The surface covered by the binder was a mostly helical patch on an ArsR/SmtB family transcription factor from Actinomycetaceae, where a proline and a leucine formed a small nonpolar centre among serines, glutamines and a histidine. The binder was a 94-residue minibinder. All structures and outcomes here came from computed predictions of the interface, with no affinity measured.

Target sequence: MTSPDVHREVAEFFKALGNESRLRLVQALIDSDRTVSELVEITGMSQPLVSQHLKVLRQIHLIASTRTGQTVTYSLDDHHVAHVVGDAFTHITDALADPRHSHDTQETS

Starting binder: SEEEEELEEDVKHLKEFIKDQFPDFKKMSKKEKKELVKILREALIKNKGNIVKAAEEFIDVLGKKGVKNYKELKEAAKDFAEVVVEERKAAAAQ

A model of the two together, with the target as the first chain:
């Protein structure tokens, strides 16, 4: 396939992350695999809303699911997803804590 | 009644969906939010509890009121409503 298909898929990847509720779900999965019930407890969203977002995330390969009997456990799709999302959270957390981001002053030193 | 309870559950679910995925909802007045909930409830009653069809019609009303990106919101609302139906069926089969 040509590069437009890759760019389109990467754009859809980031579009899927452009939702606050989906970001909360992905963040909850960085350190642990979780069931829908656990994600409901962590996020406070209703189960249908969690399930709908998980379906979106799975369709674009941000997360994977594993079924054992009647239990489905969700995980981040791979370590690349974990790094991209983890780095985004770290960058924003650092930026919000850094008073230097509010003005032009910089140290050349 | 169970029919009234299911209607209120569907109102609650669709309201949550809108709060979550319609960015301008937070900016709306209390009066405007009440009007949206009224439209949502009317769509559910009109469609006799068919939450998928009610969700589609509700989003179409938002589109007529000038909500941008309503086509994407409509697909998301339909998908969400289908999940509500699927999970209700699963709970009933236990």
């Amino acid at each position: 396939m040509t590069s437009p298909d890759v760019h389109r898929e990467v754009a859809e990847f980031f579009k899927a992350l452009g939702n606050e509720s989906r970001l909360r779900l992905v963040q909850a999965l960085i350190d642990s695999d979780r069931t829908v019930s656990e994600l409901v407890e962590i996020t406070g969203m209703s189960q249908p809303l969690v399930s709908q977002h998980l379906k979106v995330l799975r369709q674009i390969h941000l997360i994977a699911s594993t079924r054992t009997g009647q239990t489905v456990t969700y995980s981040l799709d791979d370590h690349h997803v974990a790094h991209v999302v983890g780095d985004a959270f770290t960058h924003i957390t650092d930026a919000l804590a850094d008073p230097r981001h509010s003005h032009d002053t910089q140290e050349t030193s | 009644s169970e029919e009234e309870e299911e209607l209120e559950e569907d109102v609650k679910h669709l309201k949550e969906f809108i709060k979550d995925q319609f960015p301008d909802f937070k900016k709306m007045s209390k009066k405007e939010k009440k009007e949206l909930v009224k439209i949502l409830r009317e769509a559910l009653i009109k469609n006799k509890g068919n939450i998928v069809k009610a969700a589609e019609e509700f989003i179409d009303v938002l589109g007529k009121k000038g909500v941008k990106n309503y086509k994407e919101l409509k697909e998301a609302a339909k998908d969400f409503a289908e999940v509500v139906v699927e999970e209700r069926k699963a709970a009933a089969a236990q």

From binder helix 1, H13 rested on target P48, while E16 lay against target S46 and L49 and hydrogen-bonded to the serine's side chain and backbone. Binder D20 touched target L49 and hydrogen-bonded to target S21 and H53, and binder Q21 bonded to target Q52. From binder helix 5, F80, V83 and V84 gathered around target P48, while E87 leaned on target Q47 and hydrogen-bonded to target S51. Each trial made substitutions in the best binder so far, the parent.

Trial 1, E72Y+E87Q, scored below the parent. On helix 5, position 72 had no steady target contact as glutamate or tyrosine. Q87 kept the contacts with target Q47 and S51 and added P48. Across the interface, binder Q21 lost its hydrogen bond to target Q52, which may have mattered, but the local contacts did not explain the drop.

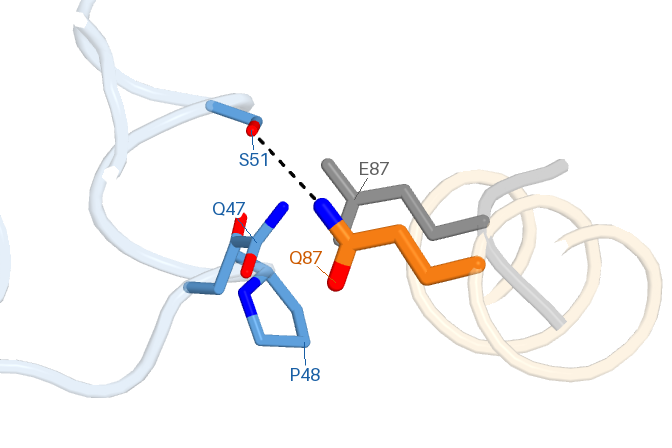
E87Q beside target Q47, P48 and S51, with the old side chain gray, the new one orange and target residues blue. Only one of the repeated predictions is pictured each time, with dashes for its possible hydrogen bonds; the text counts only contacts that most of the models share.

In trial 2, E72Q+V84S was predicted to impair binding severely, and the binder could not be placed reliably. E72 had no steady partner to lose, whereas V84 had touched target P48. A small polar serine is plausibly a poor match for a proline ring, though its effect was not isolated.

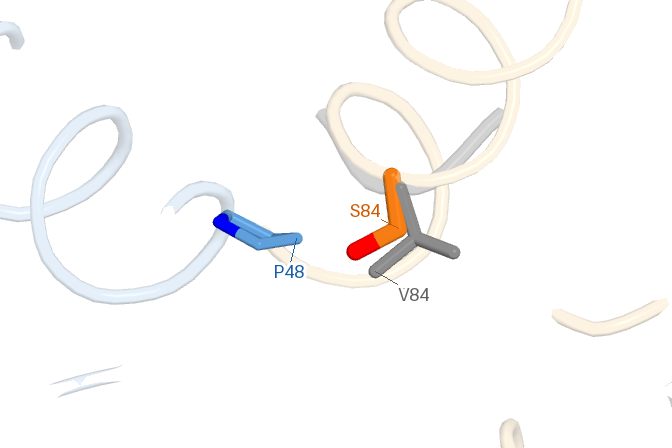
V84S near target P48, with the variant laid onto the parent's pose.

Trial 3, E16A+D20Y+A76K, scored far below the parent and gave no trustworthy complex. Alanine could not reproduce the hydrogen bonds from E16 to target S46, and tyrosine may have been too bulky for the aspartate's place by target S21 and H53. Lysine added length and charge where A76, on helix 5, had only grazed target Q52.

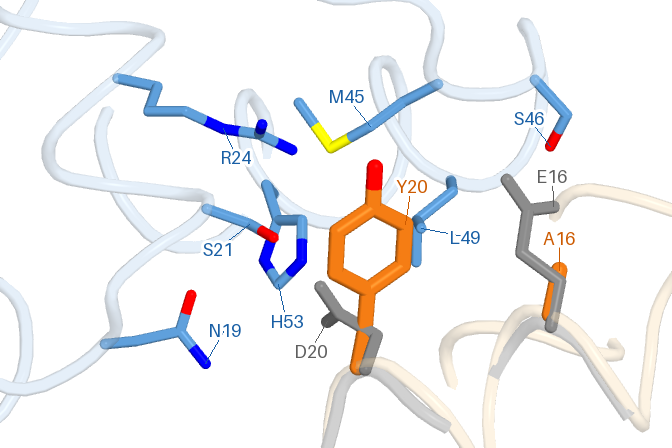
D20Y and E16A overlaid on the parent's pose, near target S21, S46, L49 and H53.

D20L+E72A, in trial 4, was expected to make a much weaker binder. Its placement was uncertain. Leucine might still have touched target L49, but its side chain could not hydrogen-bond to target S21 or H53, a likelier cost than trimming the unengaged E72.

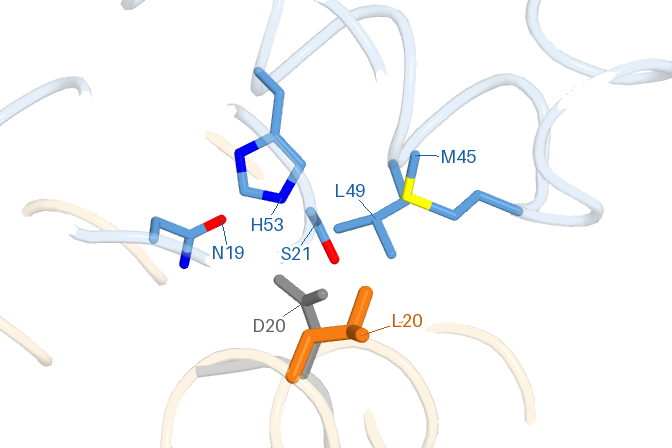
D20L superimposed on the parent's pose, beside target S21, L49 and H53.

Trial 5 combined E72K+F80Q+E87D and scored far lower, with no dependable binding mode. F80 had spread its ring over target P48, L49 and Q52, a surface that polar glutamine would probably cover poorly. Aspartate also shortened the reach from position 87 toward target S51, and lysine reversed the charge at 72.

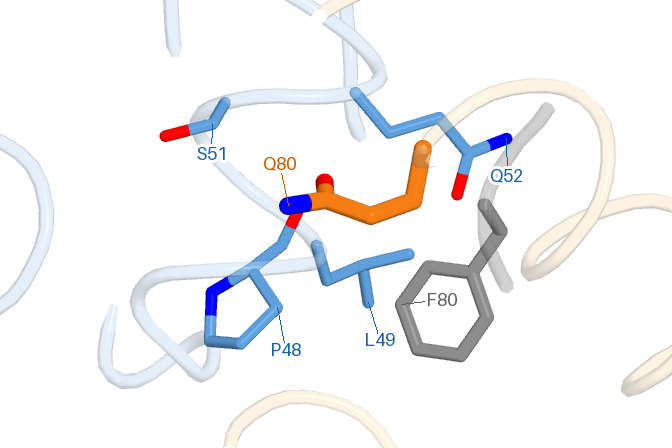
F80Q with target P48, L49, S51 and Q52.

For trial 6, E16D+Q21E+E72Y, the prediction was a large impairment of binding. E21 exchanged the hydrogen bond to target Q52 for a salt bridge with target R22, and Y72 found no lasting partner. D16, a methylene shorter than glutamate, lost its hold on target S46 and L49, suggesting that reach mattered there even with the charge preserved.

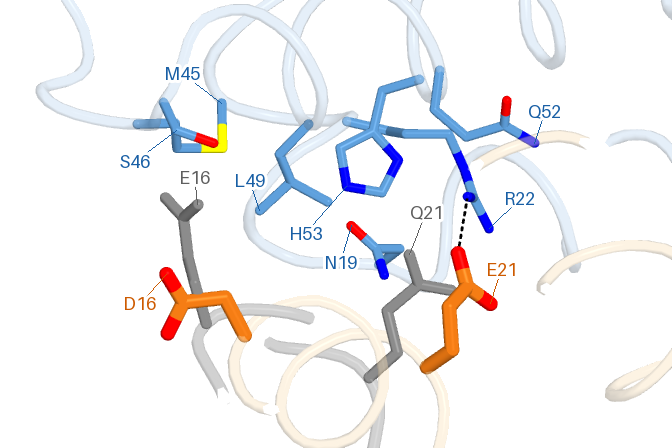
Q21E and E16D among target R22, S46, L49 and Q52.

Trial 7, D20R+F80L, fell far below the parent in score, and its docking was unresolved. Arginine put a long cation where a short acid had bonded to target S21 and H53. Leucine kept position 80 nonpolar but lacked the broad ring that had covered target P48 and L49. Either could have been responsible.

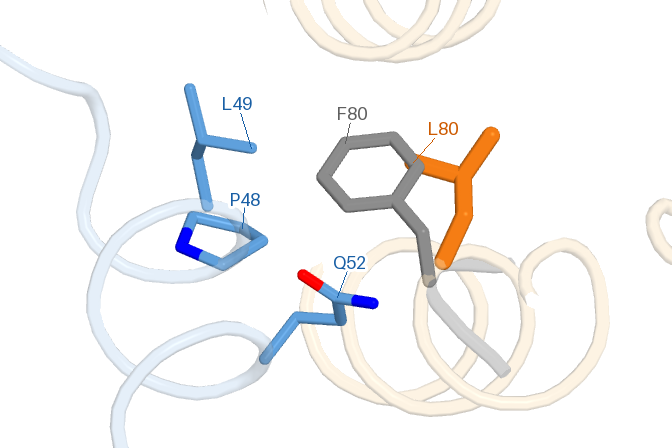
F80L placed on the parent's pose, facing target P48, L49 and Q52.

With E16R+A76P, trial 8 was expected to yield a far weaker binder. No reliable complex emerged. Arginine could not accept hydrogen bonds from target S46 as glutamate could. A76 had little contact to lose, but proline lacks a backbone amide hydrogen and may have distorted helix 5.

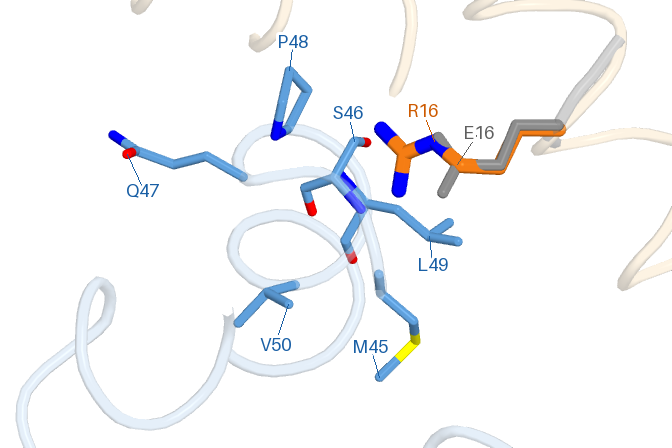
E16R laid onto the parent's pose, alongside target M45 through V50.

Trial 9, D20S+N69G+F80L, was predicted to impair binding greatly and left the binder's position in doubt. Serine could in principle still hydrogen-bond to target S21 and H53. Glycine may have loosened the loop at 69, which had no steady target contact, and leucine again removed the ring over target P48. These effects could not be separated.

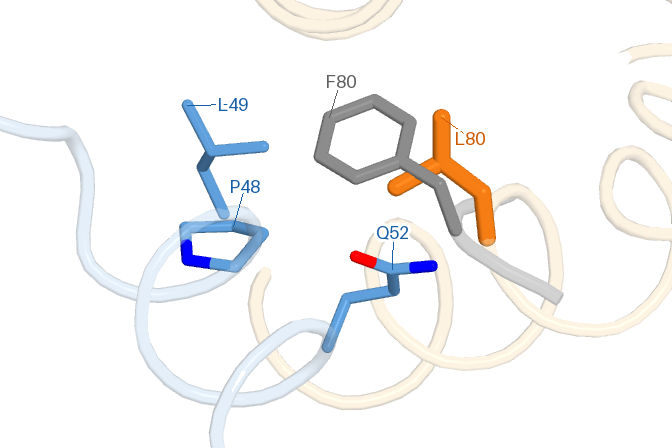
F80L against target P48, L49 and Q52, with this variant overlaid on the parent's pose.

H13K+F80I+V83T scored far below the parent in trial 10, without a convincing docked arrangement. All the replaced residues had touched target P48. Exchanging the rings for a flexible cation and a branched aliphatic group, while making position 83 more polar, probably dismantled the enclosure around that proline.

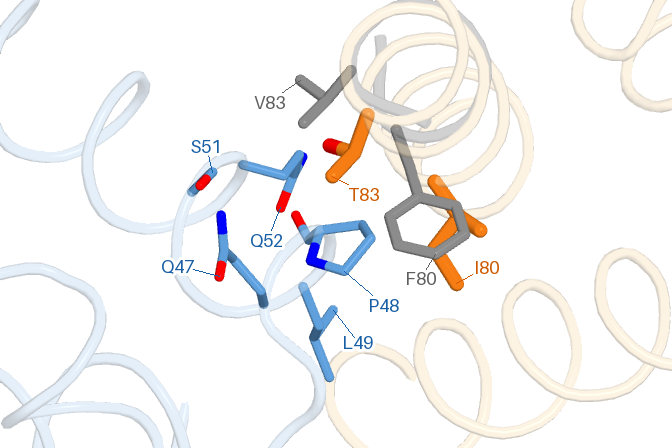
F80I and V83T superimposed on the parent's pose, around target P48, L49 and Q52.

Trial 11, H13Y+Q21E, was predicted to improve binding. On helix 1, the larger ring of Y13 kept the contact with target P48 and extended to S46. E21 gave up the neutral hydrogen bond to target Q52 and paired with positively charged target R22. Wider packing, charge complementarity or both could have explained the gain, and both substitutions passed into the new parent.

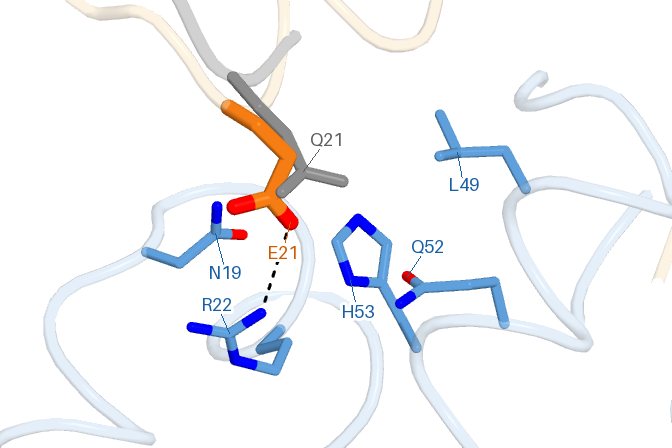
Q21E with target N19, R22, L49, Q52 and H53.

In trial 12, D20S+V83I+E87Q scored above that parent. S20 lost the aspartate's side-chain hydrogen bond to target N19, but kept its backbone bond there, along with the bonds to target S21 and H53 and the contact with L49. A short neutral side chain evidently sufficed. The larger I83 added target S51 to the valine's contacts with P48 and Q52, and Q87 added target P48 while retaining Q47 and S51. Fuller packing by helix 5 may have helped, although D20S and E87Q had each appeared in a lower-scoring combination and no substitution was tested alone. All three were carried forward.

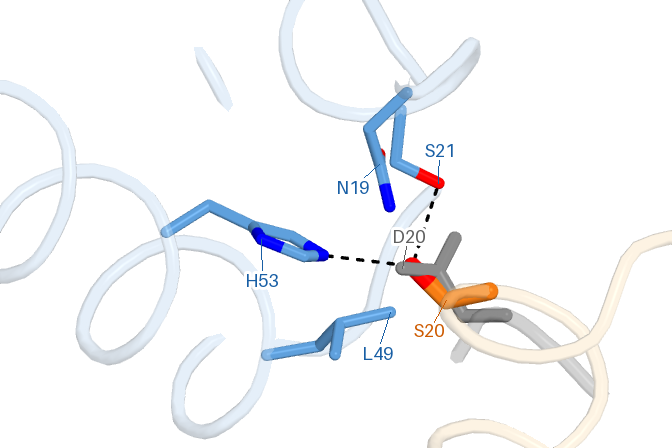
D20S beside target N19, S21, L49 and H53.

Trial 13, Y13F+E72D+I83K, was expected to be a much weaker binder than its parent. F13 preserved the packing against target S46 and P48. In this parent E72 formed a salt bridge with target K15, which the shorter D72 lost. K83 retained the isoleucine's contacts but brought its positive charge near target K55, and binder Q87 lost its hydrogen bond to target S51. Repulsion and the missing polar contacts probably shared the blame.

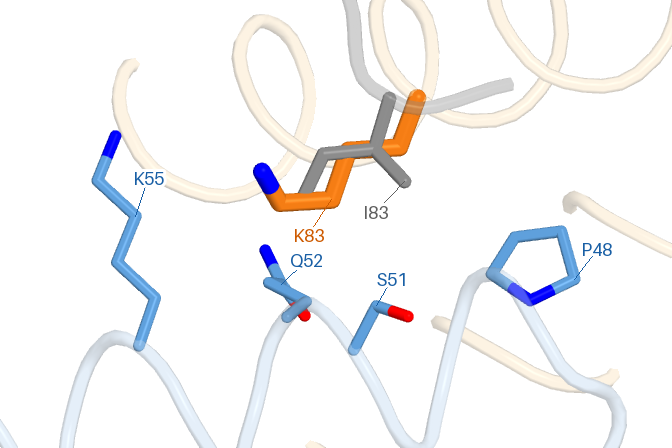
I83K with target P48, S51, Q52 and K55.

E21Y+E72W, in trial 14, was predicted to impair binding sharply, and the complex could not be modelled with confidence. The glutamates had paired with target R22 and K15, respectively. Bulky neutral rings could replace neither salt bridge and probably suited this basic edge poorly.

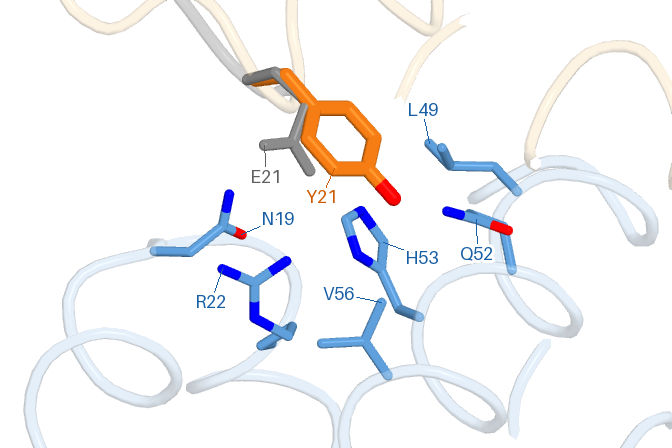
E21Y laid onto the parent's pose, near target R22, Q52, H53 and V56.

Trial 15, Y13T+F80M, scored far below the parent. The short T13 lost target S46 and only brushed P48, while M80 still met target P48 and Q52 but no longer L49. Removing the aromatic rings thinned the cover over the nonpolar centre, a likely reason for the decline.

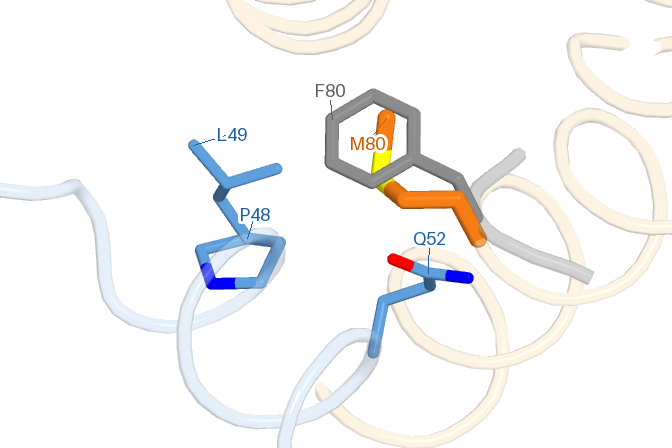
F80M facing target P48, L49 and Q52.

Trial 16, D79G+Q87V, produced what was expected to be a far weaker binder. D79 had only skimmed target K55, and glycine made no steady contact, though it may have destabilized helix 5. Valine could not keep the glutamine's hydrogen bond to target S51. The binder shifted, leaving V87 against target V56 instead of Q47 and P48.

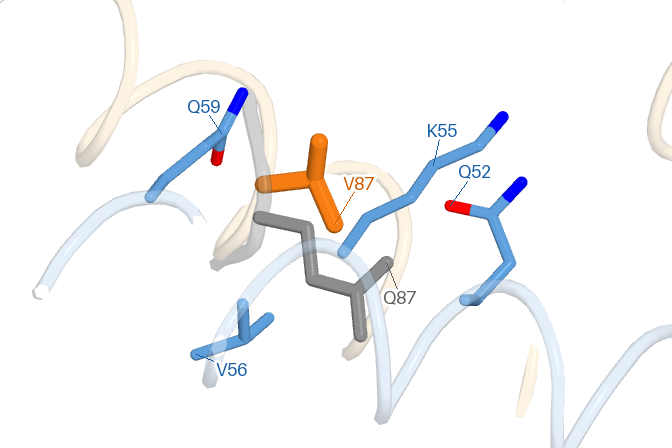
Q87V near target Q52, K55, V56 and Q59, with the parent laid onto the new pose.

The best design was therefore that of trial 12, carrying H13Y+D20S+Q21E+V83I+E87Q. It scored far above the start and had a confidently predicted interface.

Final binder: SEEEEELEEDVKYLKEFIKSEFPDFKKMSKKEKKELVKILREALIKNKGNIVKAAEEFIDVLGKKGVKNYKELKEAAKDFAEIVVEQRKAAAAQ

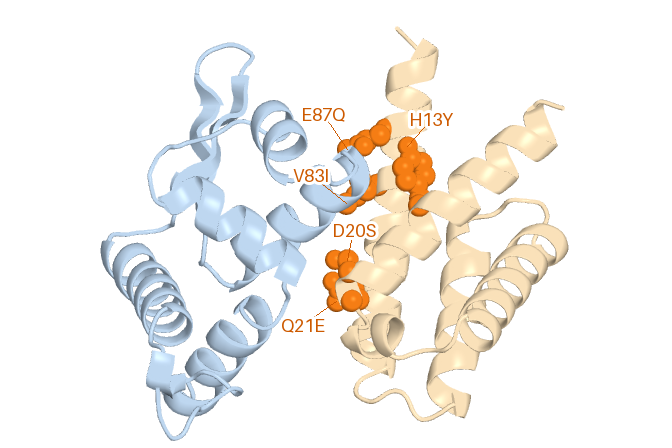
The final complex, with the target pale blue, the binder pale orange and side chains that differ from the start as orange spheres.

Since substitutions always came in groups, the preferences at single positions remained inferences. The predictions favored enclosing target P48 with aromatic rings at binder positions 13 and 80, the latter also covering target L49, and with branched nonpolar side chains at 83 and 84. Around that centre they favored hydrogen-bonding groups of suitable reach: glutamate at 16 for target S46, a short serine or aspartate at 20 for target S21 and H53, and glutamine or glutamate at 87 for target S51. Complementary charges completed the rim, with binder E21, E72 and K26 meeting target R22, K15 and E20, respectively. The predictions went against combinations that removed the central rings, shortened position 16, enlarged position 20, placed a cation near target K55, or put proline or glycine into helix 5.